Researcher: The target is a Cellulosimicrobium protein containing a microcin J25-processing McjB C-terminal domain. The binder is a nanobody, numbered sequentially rather than by an antibody scheme.

Target: MSVRSAVGAFWRGARRLPPRQWPGVLRTVALVACVETGLRTARLPRVARWLGVPLAEAGPCAGSGTPGATGSEPMPLELAPRERAGVRDARRVLSVPGVDGTCLRQALVVGHVLRRRGPRLVLGVAKRDGTVSAHAWVEVQGWVVDDFHLHAGRPAGFERLPATPA

Starting nanobody: QVQLVESGGGLVQAGGSLRLSCAASGITLSFFTVAWYRQDPGKQRALVARIYSSISTYYDDSVKGRFTISRDNAKNTVHLQMNSLKPEDTAVYYCNADDYIERLNYWGQGTQVTVSS

Structure prediction before any mutation:
């Protein structure tokens, strides 16, 4: 995919949005640029602190919220309208072809959107069939935000890493 | 028009395997949390397995190690591989897709799984 094609696709998608949504999308583009710059110029704990999404403290993985044991779809954290719009904008911007949407960047951007709720950035690892995988997500008020989805529990099979000192 | 279509159910002997598929039209499943629920006669639907991302999954304790949920974003489908089936796995299985951000939730019509002893 060429750079020119990616830019064209971005603008075509952006022009489909109502004009009142443009300020949020543009602010989110700026936020992503700040996250990218921060990750290239500073250590993760510092970037996370500046964004209001400090690394979680080391400790046992606590199941936050109630996973649905009997078909429980309801009871997710109710986001304020501005927060929901911010997460939507983050998904839009980080899903554009050519934009680096790694789990870490998603967690930092979404965590910043939810910063008034006291979110924590969590780093985890899993071993599955002899393969080790690393993943980053956000925990907020007993909920998990991972891959732009709000969950009633941590990603299955991942163990939290100890918090990195500031 | 959004539609989730389950397939792959049927009759199987205990110890056998089935692979359920949930194919979507009108939506892109990669933006959805996708889950399989089961419904026993006279009971509410119960969560069996859920996939949040390509590596984040949840399984009910009764199916851990026997069932595997997986996502194929290229084909816009989600699968439930059901191995070592038991008669108590007999139920109607439903596919559910939920996008919390857009406040969208969709259900399929269900597929019957019958495990004979």
């Amino acid at each position: 995919m060429s750079v020119r094609s990616a830019v064209g696709a971005f603008w075509r998608g952006a022009r489909r949005l109502p004009p009142r949504q443009w300020p949020g999308v543009l602010r989110t583009v700026a936020l992503v640029a700040c996250v990218e710059t921060g990750l290239r110029t500073a250590r993760l704990p510092r970037v996370a602190r500046w964004l209001g999404v400090p690394l979680a403290e080391a400790g046992p993985c606590a199941g936050s919220g109630t996973p649905g044991a009997t078909g429980s779809e309801p009871m997710p954290l109710e986001l304020a309208p501005r927060e929901r719009a911010g997460v939507r904008d983050a998904r839009r911007v980080l899903s554009v072809p050519g934009v680096d949407g790694t789990c870490l960047r998603q967690a930092l951007v979404v965590g910043h959107v939810l910063r008034r709720r006291g979110p924590r950035l969590v780093l985890g690892v899993a071993k599955r069939d002899g393969t080790v995988s690393a993943h980053a997500w956000v925990e907020v008020q007993g909920w998990v935000v991972d891959d732009f989805h709000l969950h009633a529990g941590r990603p299955a099979g991942f163990e939290r890493l100890p918090a990195t000192p500031a | 028009q959004v539609q989730l279509v389950e397939s792959g159910g049927g009759l199987v002997q205990a110890g056998g395997s089935l692979r359920l598929s949930c194919a979507a039209s009108g939506i892109t499943l990669s933006f959805f949390t996708v889950a399989w629920y089961r419904q026993d006669p006279g009971k509410q639907r119960a969560l069996v397995a859920r996939i949040y991302s390509s590596i984040s999954t949840y399984y009910d304790d009764s199916v851990k190690g026997r069932f595997t949920i997986s996502r194929d974003n290229a084909k816009n489908t989600v699968h439930l591989q059901m191995n070592s089936l038991k008669p108590e796995d007999t139920a109607v299985y439903y596919c559910n897709a939920d996008d919390y951000i857009e406040r969208l939730n969709y259900w399929g019509q269900g597929t019957q799984v019958t495990v004979s002893s």

Where do they meet?

Modeller: The binder's CDR3 loop faces a target helix bearing Arg84, Arg88 and Arg91. CDR2 lies against target His135 and the stretch from Asp146 to Phe158, and CDR1 reaches target His149 and Arg91. Every structure and binding outcome here is computed, not measured.

Researcher: In CDR2, Tyr52 rests on target His151, while Ser56 hydrogen-bonds to Asp146 and touches Pro155. Is Tyr52Leu/Ser56Leu predicted to strengthen or weaken binding?

Modeller: To strengthen it, so this becomes the incumbent, the design that subsequent mutations build on. The pose shifts: Leu52 meets target Asp146 and His151, and Leu56 meets His135, Asp146 and Phe158. Leucines plausibly suit these ring faces, though neither mutation can be credited alone.

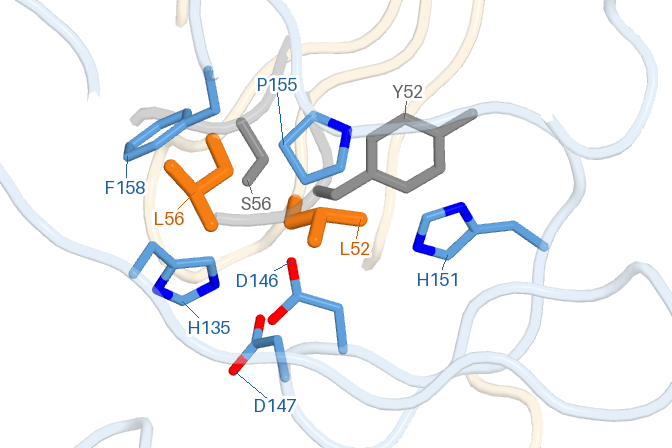
Tyr52Leu/Ser56Leu, with old side chains gray, new ones orange, and target residues including His135, Asp146, His151 and Phe158 blue. Each close-up shows one of several predicted models, with close polar atoms joined by dashes; a bond that most other predictions lack is treated as absent in the text.

Researcher: In CDR3, Tyr100 hydrogen-bonds to target Leu77 and Arg84 and contacts Leu79 and Leu150. Binder Arg103 lies against the like-charged Arg84. Say we introduce Tyr100Phe/Arg103Trp: gain, loss or no real change?

Modeller: A large predicted loss, with no reliable pose. Removing the tyrosine hydroxyl or adding tryptophan's bulk could each be responsible.

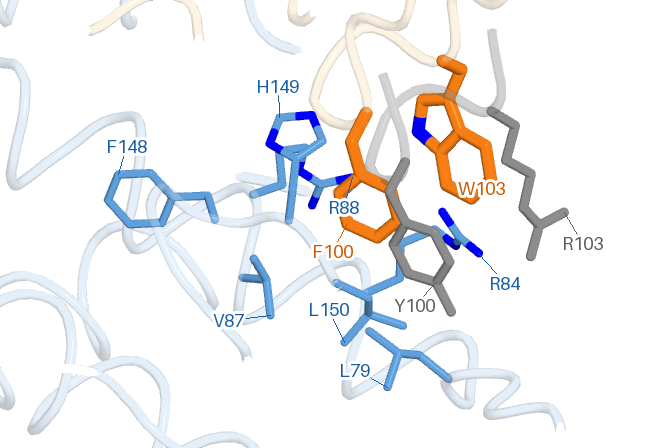
Tyr100Phe/Arg103Trp with target Leu79, Arg84, Arg88 and Leu150.

Researcher: Leu56 covers target His135, Asp146 and Phe158, and CDR3's Glu102 forms salt bridges with Arg88 and Arg91. Is Leu56Asn/Glu102Ser an improvement?

Modeller: No, a predicted regression. In a shifted pose, Asn56 touches target Pro155 and Ser102 only grazes Arg84. Both lost nonpolar packing and lost charge pairing may contribute.

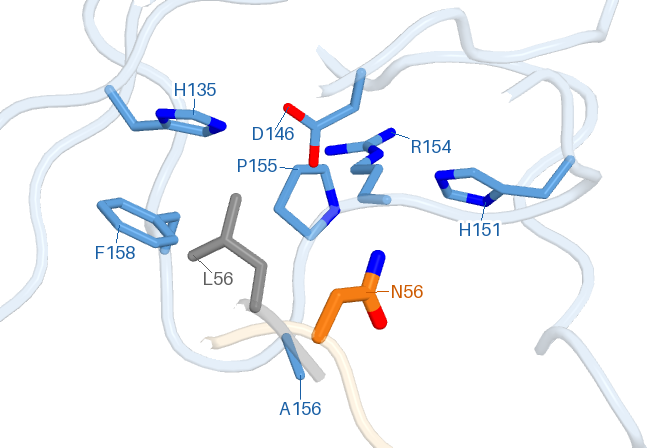
Leu56Asn with target His135, Asp146, Pro155 and Phe158.

Researcher: CDR2's Thr57 shares a backbone hydrogen bond with target Ala156, and Glu102 pairs with the two arginines. Does Thr57Arg/Glu102Asp bind more tightly than the incumbent?

Modeller: No, about as tightly in the prediction, so it isn't kept. The pose moves and Arg57 finds no lasting partner, but Asp102 retains both salt bridges. A shorter acid appears workable there.

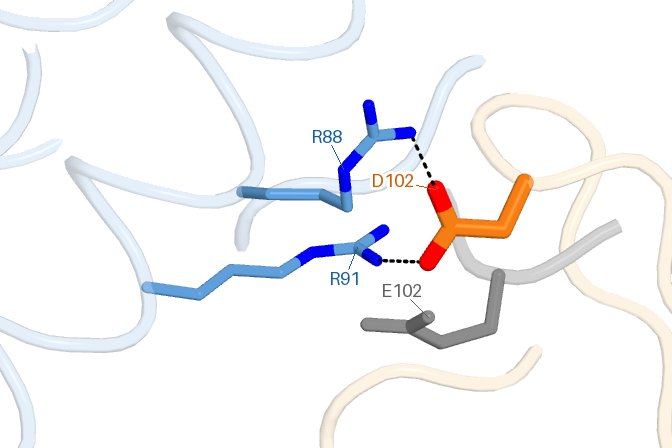
Glu102Asp with target Arg88 and Arg91.

Researcher: CDR1's Thr33 touches and hydrogen-bonds to target His149, and Arg103 sits beside target Arg84. Does Thr33Ser/Arg103Asp hurt binding?

Modeller: No, predicted binding is essentially unchanged, and the incumbent stays. Ser33 touches His149 without the hydrogen bond, while Asp103 forms a salt bridge with Arg84. These effects may cancel, or both may be small.

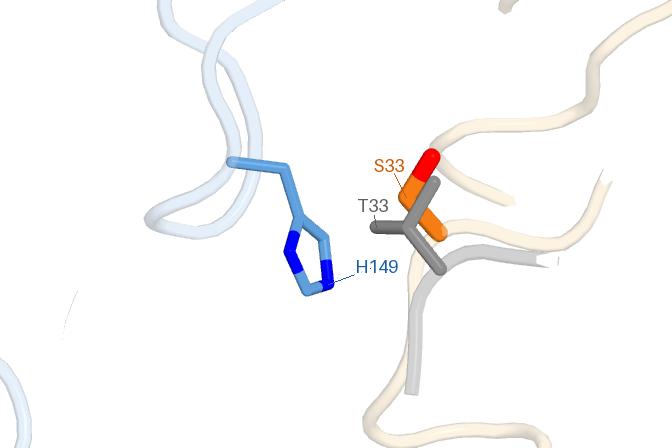
Thr33Ser with target His149.

Researcher: CDR3's Asp99 has a salt bridge to target Arg91. Is binding worse or better with Asp99Val?

Modeller: Far worse, as computed, and the binder cannot be placed with confidence. Valine has no charge to offer Arg91, so this single mutation suggests that the salt bridge is an anchor, although loop shape could also suffer.

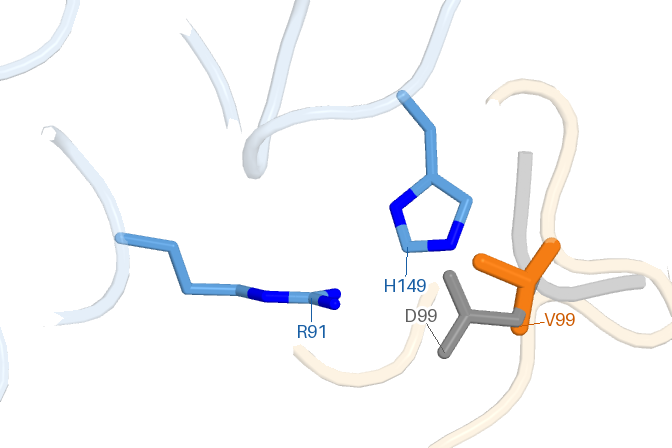
Asp99Val laid onto the earlier design's pose, with target Arg91 and His149.

Researcher: In CDR1, Phe32 has no stable target contact, and Thr33 still bonds to target His149. Should Phe32Tyr/Thr33Ser strengthen or weaken binding?

Modeller: It is predicted to strengthen it, and both mutations join the incumbent. Tyr32 just brushes His149, Ser33 rests against it, and binder Arg50 gains a hydrogen bond to target His151. The direct contacts don't explain the gain, which may be indirect.

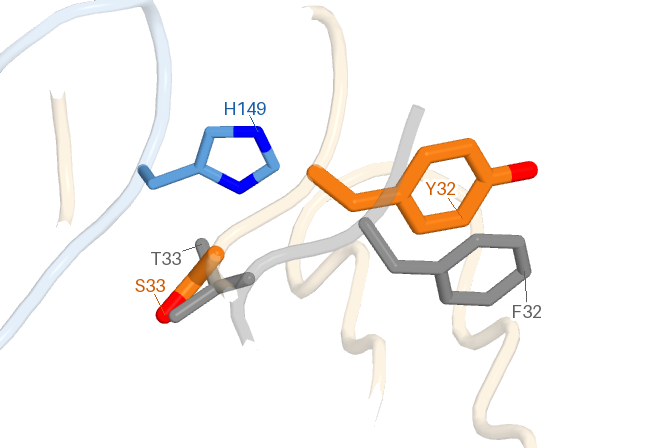
Phe32Tyr/Thr33Ser with target His149.

Researcher: Leu52 now touches target His151, while Tyr100 contacts Leu150 and bonds through its backbone to Arg84. With Leu52Lys/Tyr100Ile, is there a gain, a loss or little change?

Modeller: A large predicted loss, leaving no trustworthy pose. A charge in a packing position and the removal of an aromatic ring are both plausible causes.

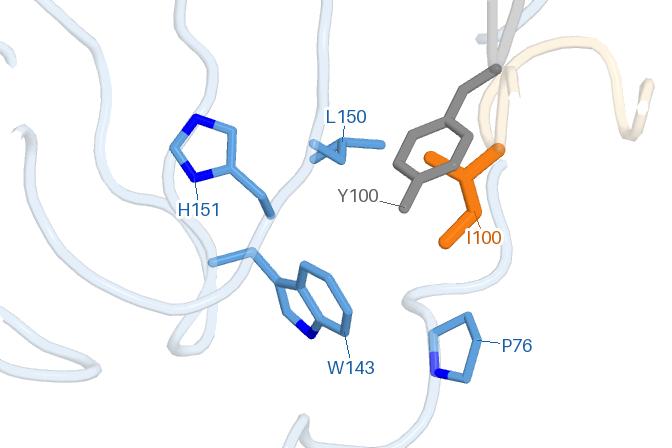
Tyr100Ile with target Pro76, Trp143, Leu150 and His151.

Researcher: CDR2's Arg50 lies against target His151 and hydrogen-bonds to it, and Glu102 bridges to Arg88 and Arg91. Does Arg50Tyr/Glu102Gln improve binding?

Modeller: No, modelled binding regresses sharply. Tyr50 has no persistent contact, and Gln102 turns to target Arg84, bonding to its backbone. A neutral amide probably cannot replace two salt bridges, but losing the His151 contact may matter too.

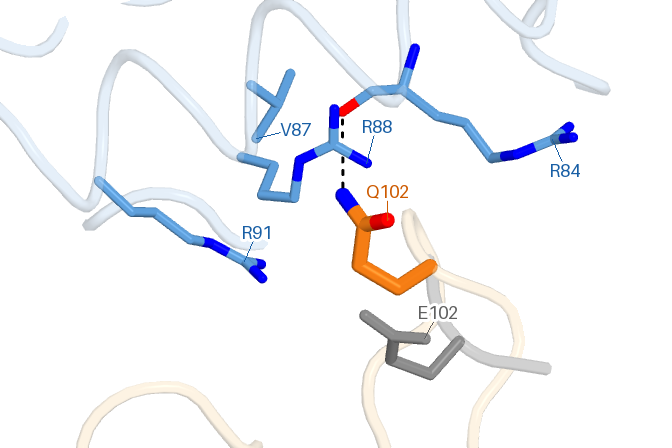
Glu102Gln with target Arg84, Arg88 and Arg91.

Researcher: Ser33 touches target His149, and Arg50 holds His151. Does Ser33Arg/Arg50Tyr bind more tightly than the incumbent?

Modeller: No, it is expected to bind less tightly. Arg33 makes a backbone hydrogen bond to His149, and Tyr50 touches His151 without bonding. Both Tyr50 variants lose that bond, which hints at its value without isolating it.

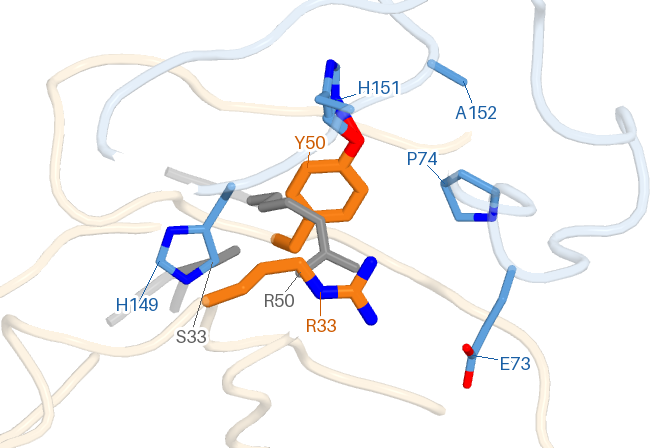
Ser33Arg/Arg50Tyr with target Glu73, His149 and His151.

Researcher: CDR2's Ser53 hydrogen-bonds to target Asp146. Does Ser53Gly hurt binding?

Modeller: No, it greatly helps predicted binding and enters the incumbent. Gly53 only skims target Asp147 and His149, but binder Ser54 gains a backbone hydrogen bond to Asp147, and Leu52 adds contacts with target His149 and Leu150. Glycine's small size and backbone freedom probably let the loop settle closer, repaying the lost bond.

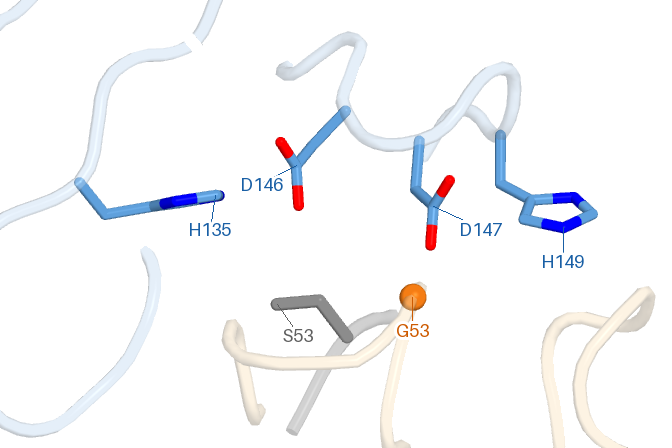
Ser53Gly with target Asp146, Asp147 and His149.

Researcher: Arg50 bonds to target His151, and Leu52 now spans His149, Leu150 and His151. Is binding worse or better with Arg50Gln/Leu52Ile?

Modeller: Much worse, by prediction. Gln50 loses steady contact, Ile52 misses Leu150, and binder Leu56 leaves target His135 and Trp137. Glutamine's shorter reach or isoleucine's branching near the backbone may unseat the loop.

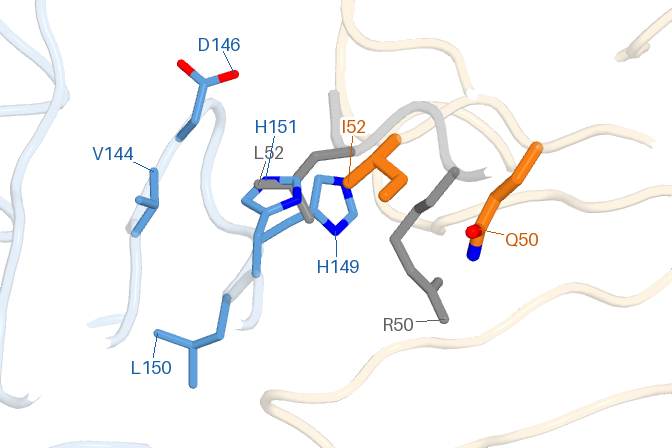
Arg50Gln/Leu52Ile with target His149, Leu150 and His151.

Researcher: Tyr100 now hydrogen-bonds to target Arg84 and the backbones of Leu77 and Leu79, nestling against Leu79, Arg84 and Leu150. Is Tyr100Trp predicted to strengthen or weaken binding?

Modeller: To weaken it. Trp100 contacts target Leu79, Val145, Phe148, His149 and Leu150, but the bonds to Leu77 and Leu79 disappear. Broader packing apparently doesn't make up for a well-placed hydroxyl.

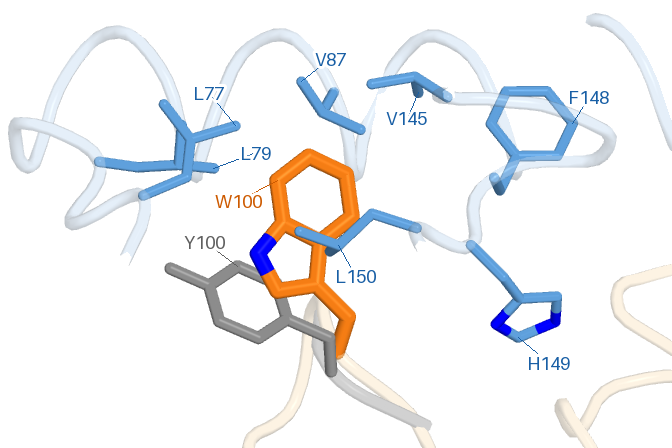
Tyr100Trp with target Leu77, Leu79, Phe148 and Leu150.

Researcher: Leu52 lies across target His149, Leu150 and His151. Say we put in Leu52Gln: gain, loss or no real change?

Modeller: A large computed loss. Gln52 touches His149 and bonds to target Asp146's backbone, but the pose shifts, and binder Arg50 and Ser54 lose their hydrogen bonds. Leucine's nonpolar fit seems to position its neighbours.

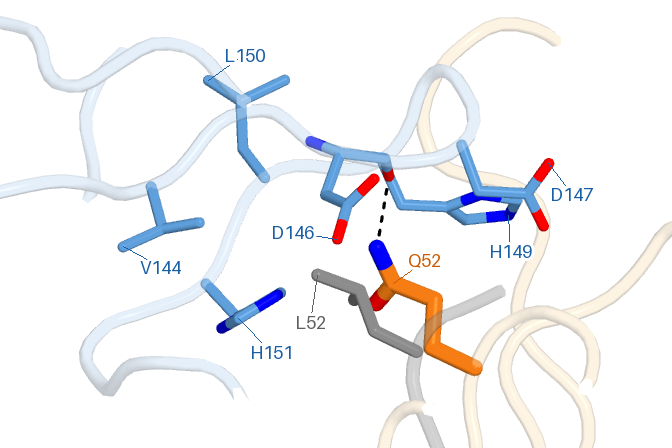
Leu52Gln with target Asp146, His149, Leu150 and His151.

Researcher: With Leu52 on that same patch and Tyr100 bonded to target Leu77, Leu79 and Arg84, is Leu52Ile/Tyr100Phe an improvement?

Modeller: No, a steep predicted regression. Ile52 again misses target Leu150. Phe100 still contacts Leu79 and Leu150 but has no hydroxyl for the target's backbone. Both mutations look conservative, yet either may remove something specific.

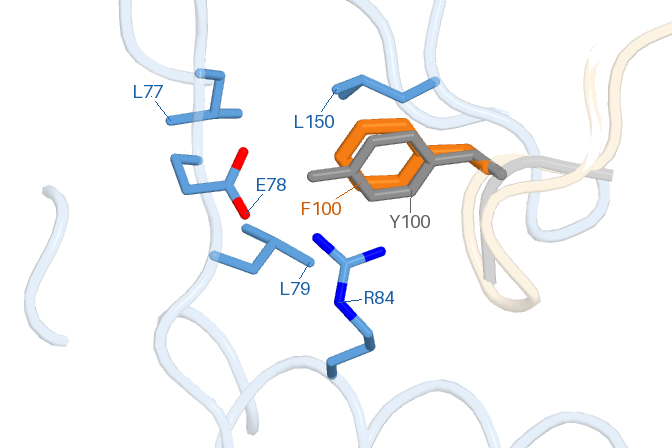
Tyr100Phe with target Leu77, Leu79, Arg84 and Leu150.

Researcher: Leu56 sits among target His135, Trp137, Asp146, Pro155 and Phe158, and Tyr100 has those same hydrogen bonds. Does Leu56Met/Tyr100Ile bind more tightly than the incumbent?

Modeller: No, far less tightly in the model. Met56 keeps His135, Pro155 and Phe158, while Ile100 scarcely reaches target Leu77, Arg84 and Leu150. Losing tyrosine's ring and hydroxyl is a likely cost, though methionine may contribute.

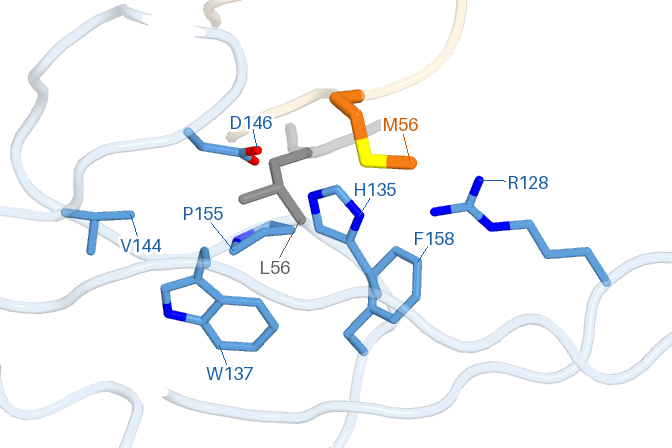
Leu56Met with target His135, Trp137, Pro155 and Phe158.

Researcher: CDR2's Ile55 touches target His135 and Phe158. CDR3's Ile101 rests on target Arg84, Val87 and Arg88, with a backbone bond to Arg88. Does Ile55Pro/Ile101Val hurt binding?

Modeller: Yes, predicted binding suffers. Pro55 keeps both contacts and adds a backbone bond to target Arg128, but Val101 loses Arg84, and binder Leu52 slips off target Leu150 and His151. Proline may reshape CDR2, or valine may be too short.

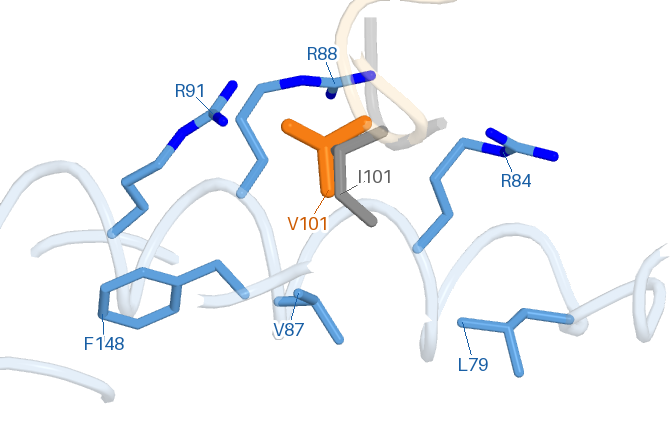
Ile101Val with target Arg84, Val87 and Arg88.

Researcher: CDR2's Tyr58 lies along target His151, Gly153, Arg154 and Pro155, bonding to Gly153's backbone, and Ile101 rests on the helix. Is binding worse or better with Tyr58Gly/Ile101Gly?

Modeller: Far worse in the prediction, with no dependable pose. Removing two large side chains probably strips away packing and loosens both loops.

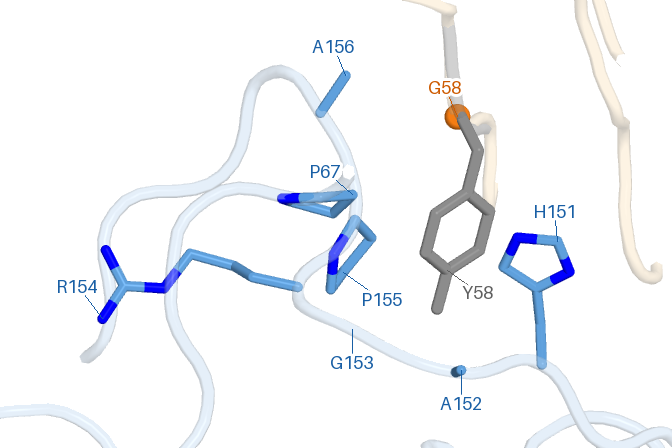
Tyr58Gly laid onto the earlier design's pose, with target His151, Gly153, Arg154 and Pro155.

Researcher: Which design comes out best overall?

Modeller: The one carrying Phe32Tyr/Thr33Ser/Tyr52Leu/Ser53Gly/Ser56Leu. It is predicted to bind far better than the starting nanobody, with a confidently modelled interface.

Final nanobody: QVQLVESGGGLVQAGGSLRLSCAASGITLSFYSVAWYRQDPGKQRALVARILGSILTYYDDSVKGRFTISRDNAKNTVHLQMNSLKPEDTAVYYCNADDYIERLNYWGQGTQVTVSS

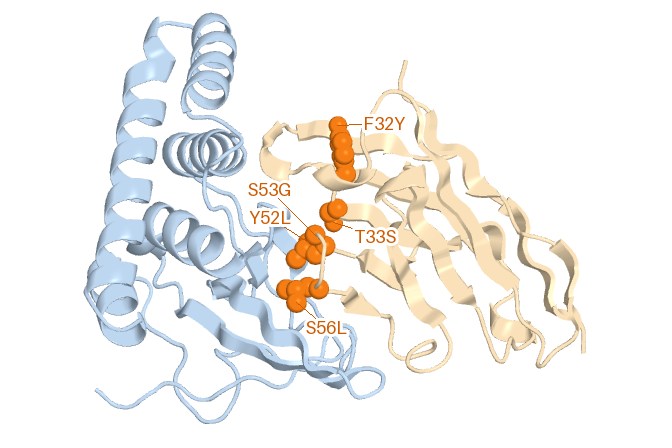
The final complex, with the target pale blue, the binder pale orange, and side chains that differ from the start as orange spheres.

Researcher: What does this target want from a binder?

Modeller: At the target's arginine-rich helix, the predictions favor acids at binder positions 99 and 102, with Ile101 packing alongside. Asp99 has support from a single mutation, while position 102 appears to accept glutamate or aspartate. Position 100 favors tyrosine, whose ring meets target leucines while its hydroxyl reaches the backbone. Every variant replacing it fares worse.

In CDR2, they favor leucine at 52 against target His149 to His151, glycine at 53, and nonpolar side chains at 55 and 56 against target His135 and Phe158. Binder Arg50 and Tyr58 add packing and hydrogen bonds around target His151 and Gly153. The evidence for 50, 55, 56, 58, 101 and 102 comes only from paired mutations, as does that for CDR1's Tyr32 and Ser33.

The predictions argue against neutralizing those CDR3 acids, putting polar residues or isoleucine at 52, or cutting the packing side chains down to glycine. They also favor judging the fit of a whole loop, since a new hydrogen bond can come with weaker predicted binding when neighbouring contacts are lost.